The target is a core-binding (CB) domain from a Lactococcus protein: MASKTYRQSKRTGKWSLEIRQNNKKIFYQGGFENKEKAERIAFEIFEKLDLRDDLQPKNLGIKGADITNESLISDITSLWVSEYIKDKKRSTINNYKQIERLAKEYFNIPVKNLTKDEFEARIQEVKKAGITPAITIKLRSTINRTLKYFDLK

The starting design is a 68-residue minibinder: GKSLAEKLVERFEKIKEKLLKDFDSPENQQKFVEELDELDDEEDEEDEDTKAAKKLFDEFIEELEEKQ

Backbone model:
Amino acid sequence: MASKTYRQSKRTGKWSLEIRQNNKKIFYQGGFENKEKAERIAFEIFEKLDLRDDLQPKNLGIKGADITNESLISDITSLWVSEYIKDKKRSTINNYKQIERLAKEYFNIPVKNLTKDEFEARIQEVKKAGITPAITIKLRSTINRTLKYFDLK
Amino acid sequence: GKSLAEKLVERFEKIKEKLLKDFDSPENQQKFVEELDELDDEEDEEDEDTKAAKKLFDEFIEELEEKQ
Repeated sequence: MASKTYRQSKRTGKWSLEIRQNNKKIFYQGGFENKEKAERIAFEIFEKLDLRDDLQPKNLGIKGADITNESLISDITSLWVSEYIKDKKRSTINNYKQIERLAKEYFNIPVKNLTKDEFEARIQEVKKAGITPAITIKLRSTINRTLKYFDLK
Repeated sequence: GKSLAEKLVERFEKIKEKLLKDFDSPENQQKFVEELDELDDEEDEEDEDTKAAKKLFDEFIEELEEKQ
């Protein structure tokens, strides 16, 4: 739980920024000419903190009960891909749209039904369909990252 | 300095050692895939360093698939 505090010095009129996490001061900087400059720095720090905690559905207003081990792997993969590609270039966007289609075709099953053996068997079917090794390893990684992102087993 | 492709190849060698030790690690796979994504987004595909880097990644991926 991180918090931020802005203060203006009565002597100098300049602003300071303090950020605390878990009751510890993790950042302090003074001497800002205006509050807006301090706010920009706080925004950058909070983005780094959010990136270390992963982008989770609960931070987007989605309740954890909405995405469970009953969810289809293809559906939750599409949610993860939509977030991942927001800051990527065209080639990566196109690759992950293909990965989304592959997940819908080869992994349209509930999370609870995906064992290690079932995962590997479905990956072999993707390879037999002529999908390149580069796309196949990205598909593997994407499914694992999706499960981790939504805190699923 | 060094080109983006040269920097990516150097990072690839570090990740390669980790993947050879533990391919099933989701974290190691993720790091490797993120490097692939950066290389795929390199716009100068005719650059010889970029071509060489793509070939190295492709060859390593094929090697990994054979070990699976």

The site is a mostly helical surface of the target, where lysines and arginines surround a nonpolar patch made of Pro133, Ala134 and Ile137. The binder's second helix lays acidic side chains near target Lys89, Lys138 and Arg145, while its third helix reaches the patch. All structures and binding effects described here come from prediction rather than measurement. Each design makes replacements in the parent sequence, meaning the best binder so far, and is compared with it.

Gln30→Ile + Val33→His: predicted binding deteriorates sharply. In the parent's second helix, Gln30 rests against target Arg145, and Val33 against target Ile137, Lys138 and Ser141. The new design cannot be placed on the target with confidence. Histidine may be too bulky for the valine's space, but either replacement could be responsible.

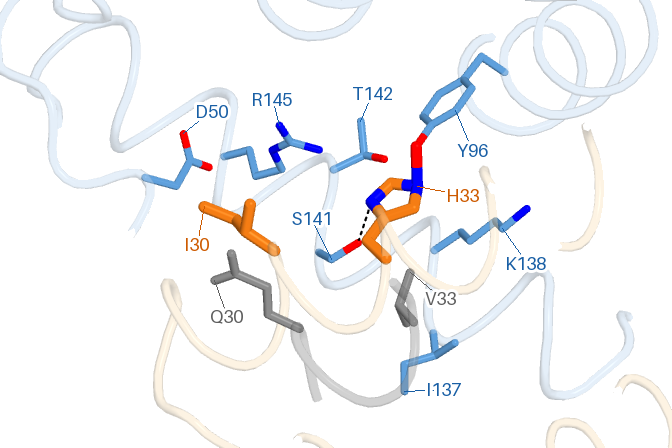
Gln30→Ile and Val33→His near target Ile137, Lys138, Ser141 and Arg145, with old side chains in gray, new ones in orange and target residues in blue. The close-ups each come from a single predicted structure, whose polar contacts are dashed; a bond that most other predictions lack is treated as absent in the text.

Phe23→Asn is expected to leave affinity about the same. This loop phenylalanine lies against target Arg140, whereas asparagine finds no lasting partner, and binder Val33 also loses touch with target Ile137. Those contacts seem to contribute little, and the parent sequence stays.

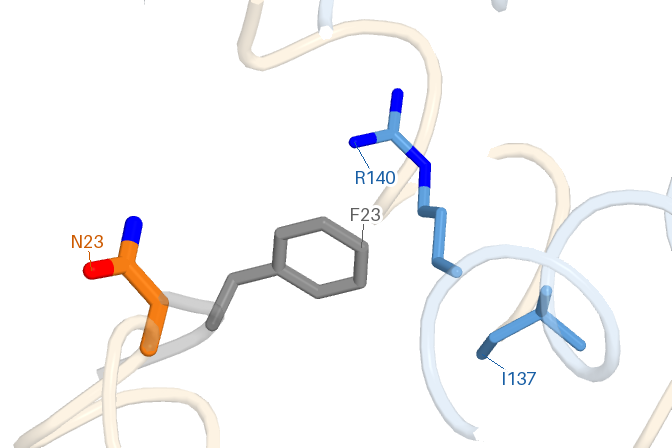
Phe23→Asn, with target Ile137 and Arg140.

Following Gln30→Glu + Glu65→Ala, modelled binding is greatly enhanced. Glu30 still lies against target Arg145 and adds a salt bridge to Lys148, a natural pairing on this basic surface. In the third helix, Ala65 gives up the glutamate's salt bridge to target Lys127 and only grazes that residue and Pro133.

The surrounding contacts shift too. Binder Leu64 takes over from Phe32 and Val33 on target Ile137, and Gln68 takes over from Phe23 on target Arg140. A smaller residue 65 may let the third helix settle closer, though the credit cannot be divided between the replacements. Both enter the parent sequence.

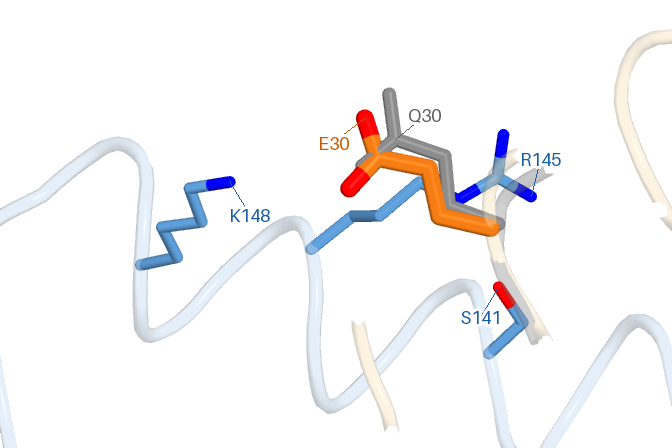
Gln30→Glu, with target Ser141, Arg145 and Lys148.

Introducing Asp40→Glu + Ile61→Val lowers predicted affinity. Glu40, in the second helix, keeps the salt bridge to target Lys138 and adds a hydrogen bond to Asn95. Val61, in the third, still covers target Pro133 and Ala134 but no longer reaches Ile137. Thinner nonpolar packing is a plausible cause, although it is not tested alone.

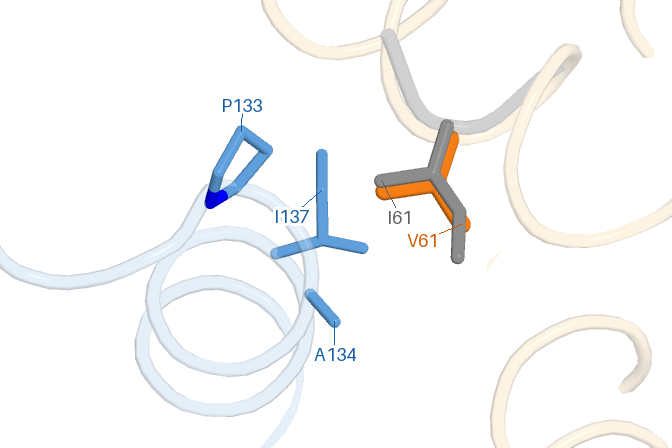
Ile61→Val, with target Pro133, Ala134 and Ile137.

When Asp24→Leu + Asp41→Ala is applied, binding should weaken greatly. Loop residue Asp24 only brushes target Lys116, and leucine has no steady partner. Asp41, in the second helix, hydrogen-bonds to the backbone of target Lys89 and Thr92 and to the Thr92 side chain. Alanine merely touches Lys89, and binder Leu64 comes off target Ile137. The lost hydrogen bonds are the most visible damage, but the loop replacement may also count.

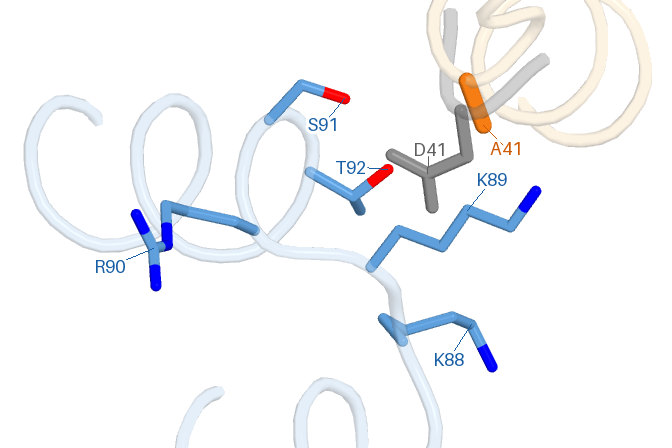
Asp41→Ala, with target Lys88 through Thr92.

Calculations indicate that Val33→Glu + Asp41→Glu strongly disfavors complex formation. Glu33 gains a salt bridge to target Lys138, and Glu41 keeps most of the aspartate's contacts but loses its bond to the Thr92 backbone. Elsewhere, binder Leu36 and Asp40 lose their hold on Lys138, and Asp37 loses its backbone hydrogen bond with Thr92. New hydrogen bonds from binder Gln29 and Asp40 apparently do not compensate. The longer side chains may disturb an already well-fitted network.

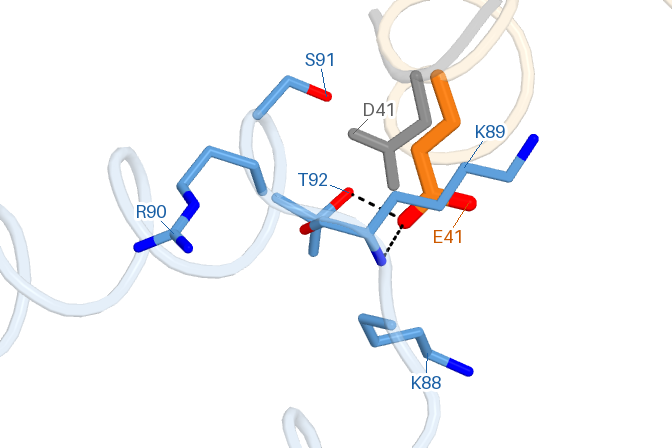
Asp41→Glu, with target Lys88 through Thr92.

Glu34→Asp: computed binding deteriorates. This second-helix glutamate hardly reaches target Tyr84 and Arg145, while aspartate forms a hydrogen bond to the former and a salt bridge to the latter. The contacts therefore do not explain the result. Aspartate's lower tendency to form helices is one possible cost.

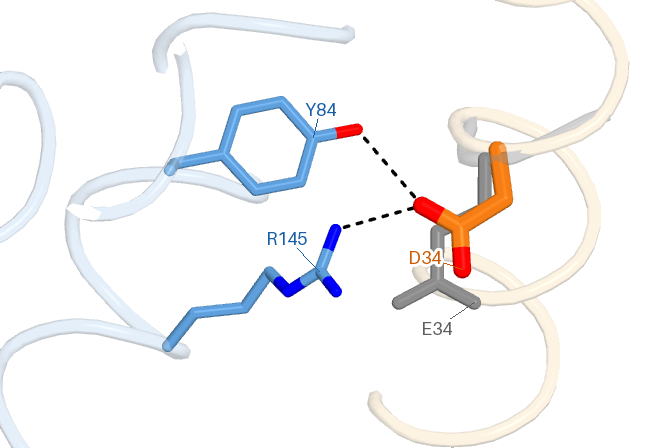
Glu34→Asp, with target Tyr84 and Arg145.

Val33→Ile + Ala65→Ile is expected to lower affinity substantially. Ile33 stays on target Lys138 and trades Ser141 for Ile137. Ile65 presses against target Lys127 and Pro133, which alanine only grazed, and binder Asp40 gains a hydrogen bond to target Asn95. Despite the added contact, extra bulk at either position may keep the helices from seating well.

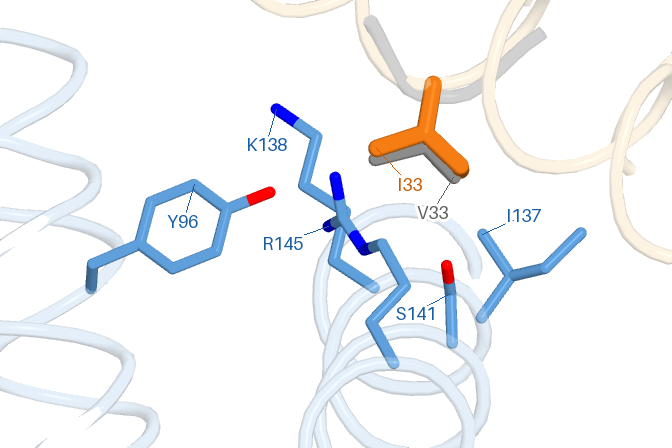
Val33→Ile, with target Ile137, Lys138, Ser141 and their neighbours.

Following Glu62→Ala, predicted binding is much reduced. Glu62, in the third helix, lies against target Pro133, and alanine loses that contact. Binder Ile61 and Leu64 also leave target Ile137, and Gln68 leaves Arg140, while Phe32 and Val33 return to Ile137. This partly reverses the earlier rearrangement and suggests that Glu62 helps position the third helix.

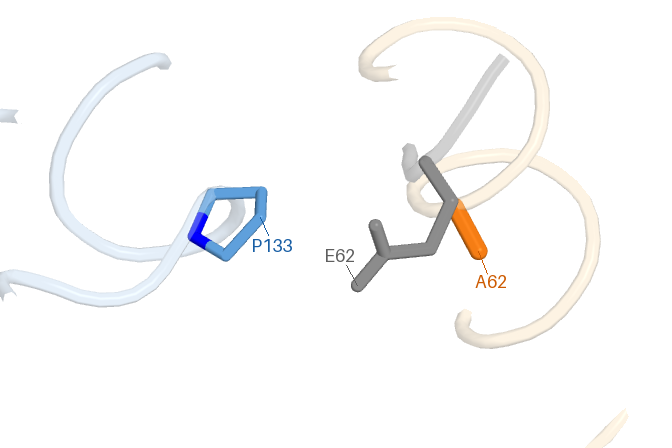
Glu62→Ala, with target Pro133.

Introducing Asp37→Ile greatly lowers modelled affinity. From the middle of the second helix, Asp37 hydrogen-bonds to target Tyr84 and Tyr96, makes a backbone hydrogen bond with Thr92 and forms a salt bridge with Lys138. Isoleucine only leans on Lys138, and the binder adopts a different pose. This polar pocket appears to need a carboxylate, which can both accept hydrogen bonds and balance the lysine's charge.

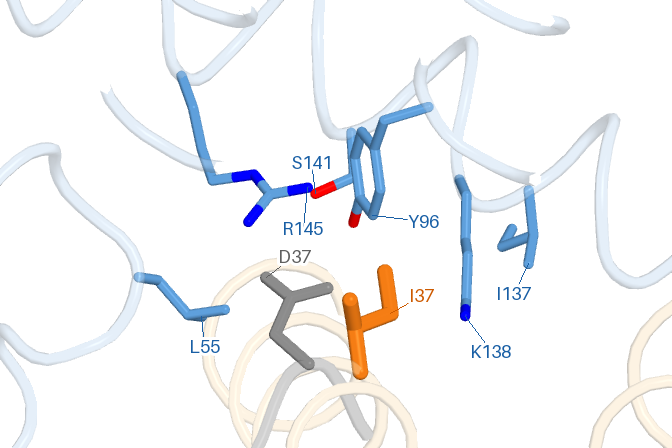
Asp37→Ile near target Tyr96, Ile137 and Lys138, with the old binder laid onto the new pose.

When Leu64→Phe + Gln68→Met is applied, binding should weaken markedly. Phe64 stays on target Ile137, and Met68, at the chain's end, touches Ile137 as well as Arg140. Binder Asp40 gains a hydrogen bond to target Asn95, but Ile61 loses Ile137. The larger nonpolar groups may be crowding the patch.

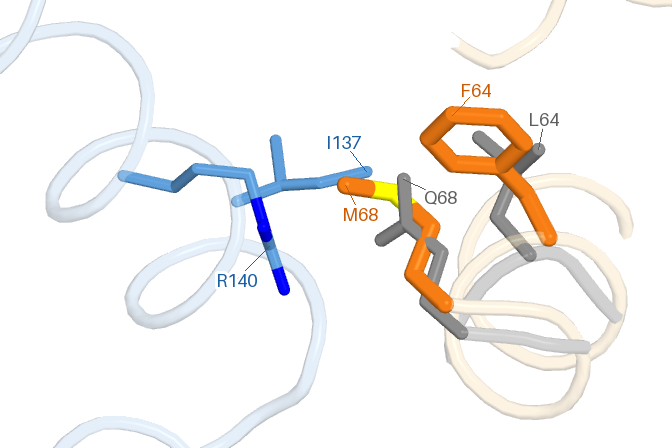
Leu64→Phe and Gln68→Met, with target Ile137 and Arg140.

Calculations indicate that Val9→Ile disfavors complex formation. Neither side chain at this first-helix position has a steady contact with the target, so any effect is presumably indirect, perhaps through the binder's own packing.

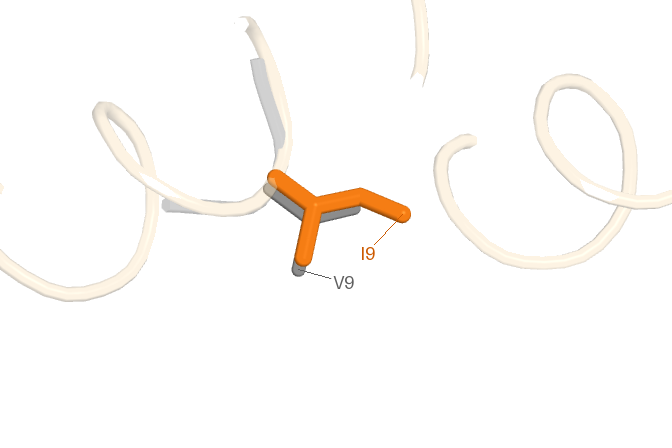
Val9→Ile, with no target residue close enough to be drawn.

Gln29→Ile + Thr50→Leu: predicted binding improves. In the second helix, Gln29 skims target Arg140 and Ser141, and isoleucine skims Ile137 and Ser141. Position 50, in the third helix, has no stable target contact with either side chain. The interface offers little explanation, though leucine does suit a helix better than threonine. Both replacements join the parent sequence.

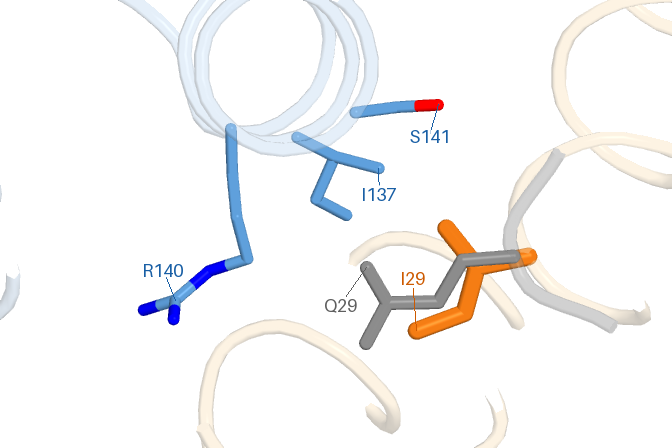
Gln29→Ile, with target Ile137, Arg140 and Ser141.

Pro26→Glu is expected to raise affinity. Early in the second helix, Pro26 has no steady target contact in this parent, whereas glutamate reaches target Asn144. Its negative charge may also suit both the start of a helix and the basic surface nearby. Glu26 is carried forward.

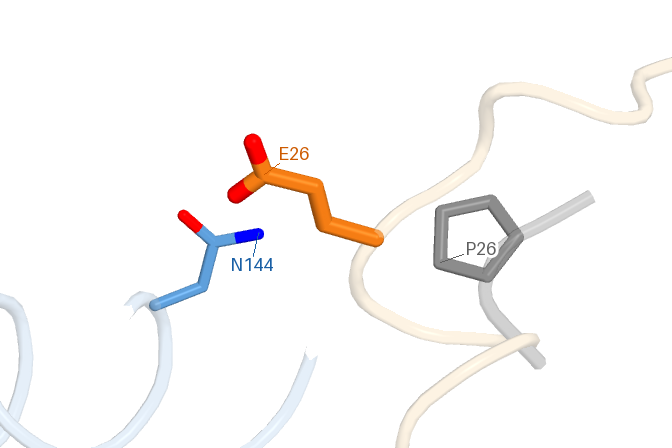
Pro26→Glu, with target Asn144.

Following Asp24→Phe, computed binding is greatly reduced. Neither residue holds a contact with the target, so the interface does not account for the loss. Aspartate may support the loop's shape or provide long-range attraction. Leucine would offer neither, so this position may also have contributed to the loss with Asp24→Leu + Asp41→Ala.

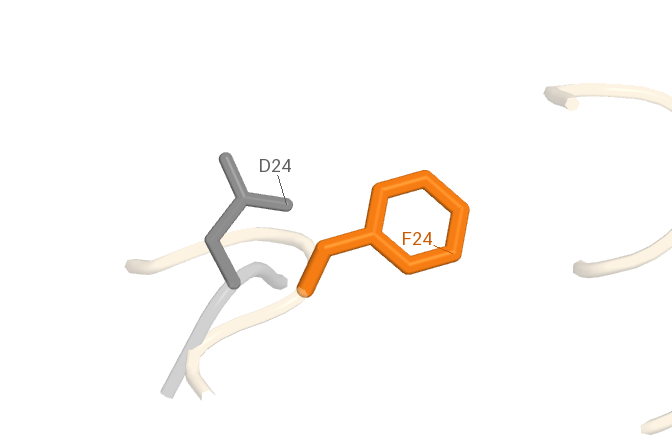
Asp24→Phe, with no target residue close enough to be drawn.

Introducing Asp24→Phe + Leu36→Met lowers predicted affinity steeply. Phe24 again has no target partner. Met36, in the second helix, keeps leucine's contact with target Lys138 and extends to Ala134, while binder Glu34 gains a salt bridge to target Arg145. These additions do not offset a loss that Phe24 already produces by itself.

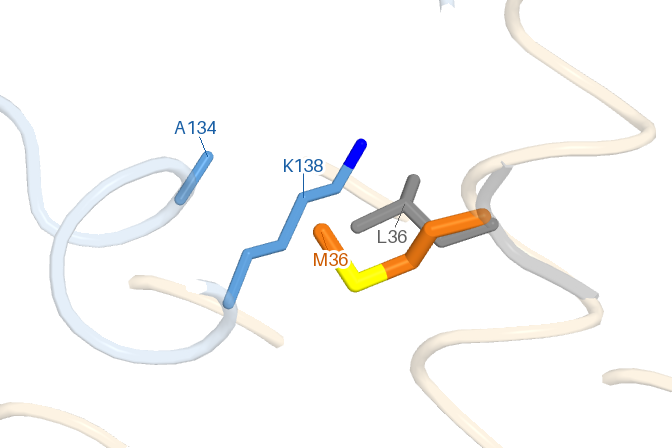
Leu36→Met, with target Ala134 and Lys138.

When Leu36→Met is applied alone, binding should persist essentially unchanged. Methionine again lies against target Ala134 and Lys138, so either nonpolar side chain seems to serve. This points to Phe24 as the liability in the previous design. The parent sequence keeps Leu36.

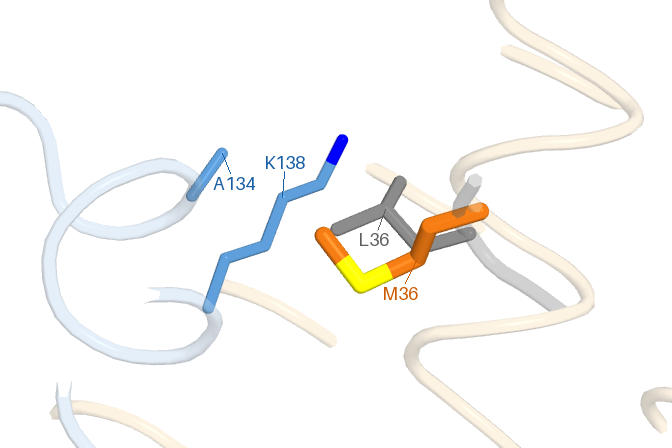
Leu36→Met on its own, with target Ala134 and Lys138.

Calculations indicate that Asp24→Phe + Glu62→Ala strongly disfavors complex formation. In this parent, Asp24 has no steady target contact and Glu62 only brushes target Pro133, yet without them no reliable pose emerges. That agrees with the large predicted loss from each replacement separately.

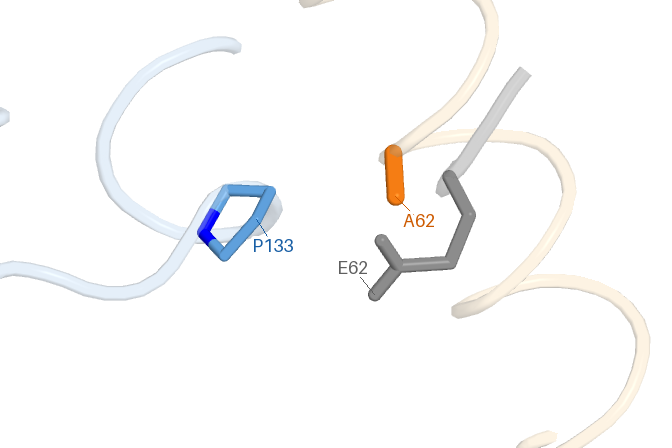
Glu62→Ala, with target Pro133.

The best design overall carries Pro26→Glu + Gln29→Ile + Gln30→Glu + Thr50→Leu + Glu65→Ala. Its interface is modelled with confidence, and it is predicted to bind far better than the starting design: GKSLAEKLVERFEKIKEKLLKDFDSEENIEKFVEELDELDDEEDEEDEDLKAAKKLFDEFIEELAEKQ

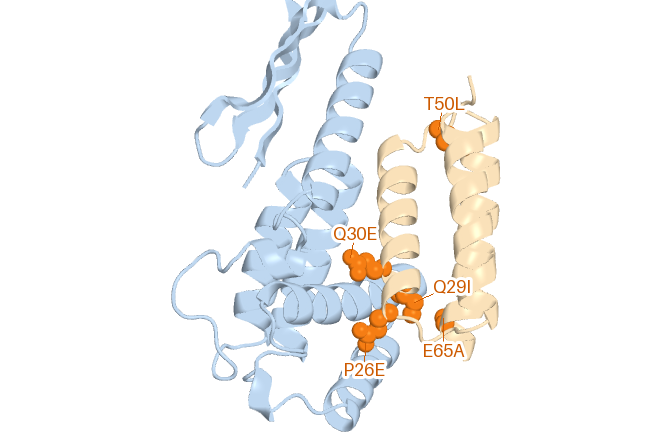
The whole final complex, with the target in pale blue, the binder in pale orange and the side chains that differ from the start as orange spheres.

Against this target, the predictions favor an acidic second helix with closely fitted side chains. Binder Asp37 anchors it among target Tyr84, Thr92, Tyr96 and Lys138, and Asp41 bonds to target Lys89 and Thr92. Binder Asp40 and Glu42 pair with target Lys138 and Lys89, respectively, while Glu30 reaches Lys148 and Glu26 touches Asn144. Beside target Lys138, the binder does well with a compact valine at 33 and leucine or methionine at 36.

On the third helix, the predictions favor moderate nonpolar side chains, Ile61 and Leu64, over the target's Pro133, Ala134 and Ile137 patch. They also favor a small Ala65, with Gln68 against target Arg140, although the evidence for these positions comes from paired replacements. Binder Val9, Asp24, Glu34 and Glu62 are worth keeping despite little or no direct contact, and Ile29 and Leu50 help as a pair. The main things to avoid are nonpolar substitutes for the anchoring aspartates and added bulk at binder positions 33, 64 and 65, since extra contacts often come with weaker predicted binding.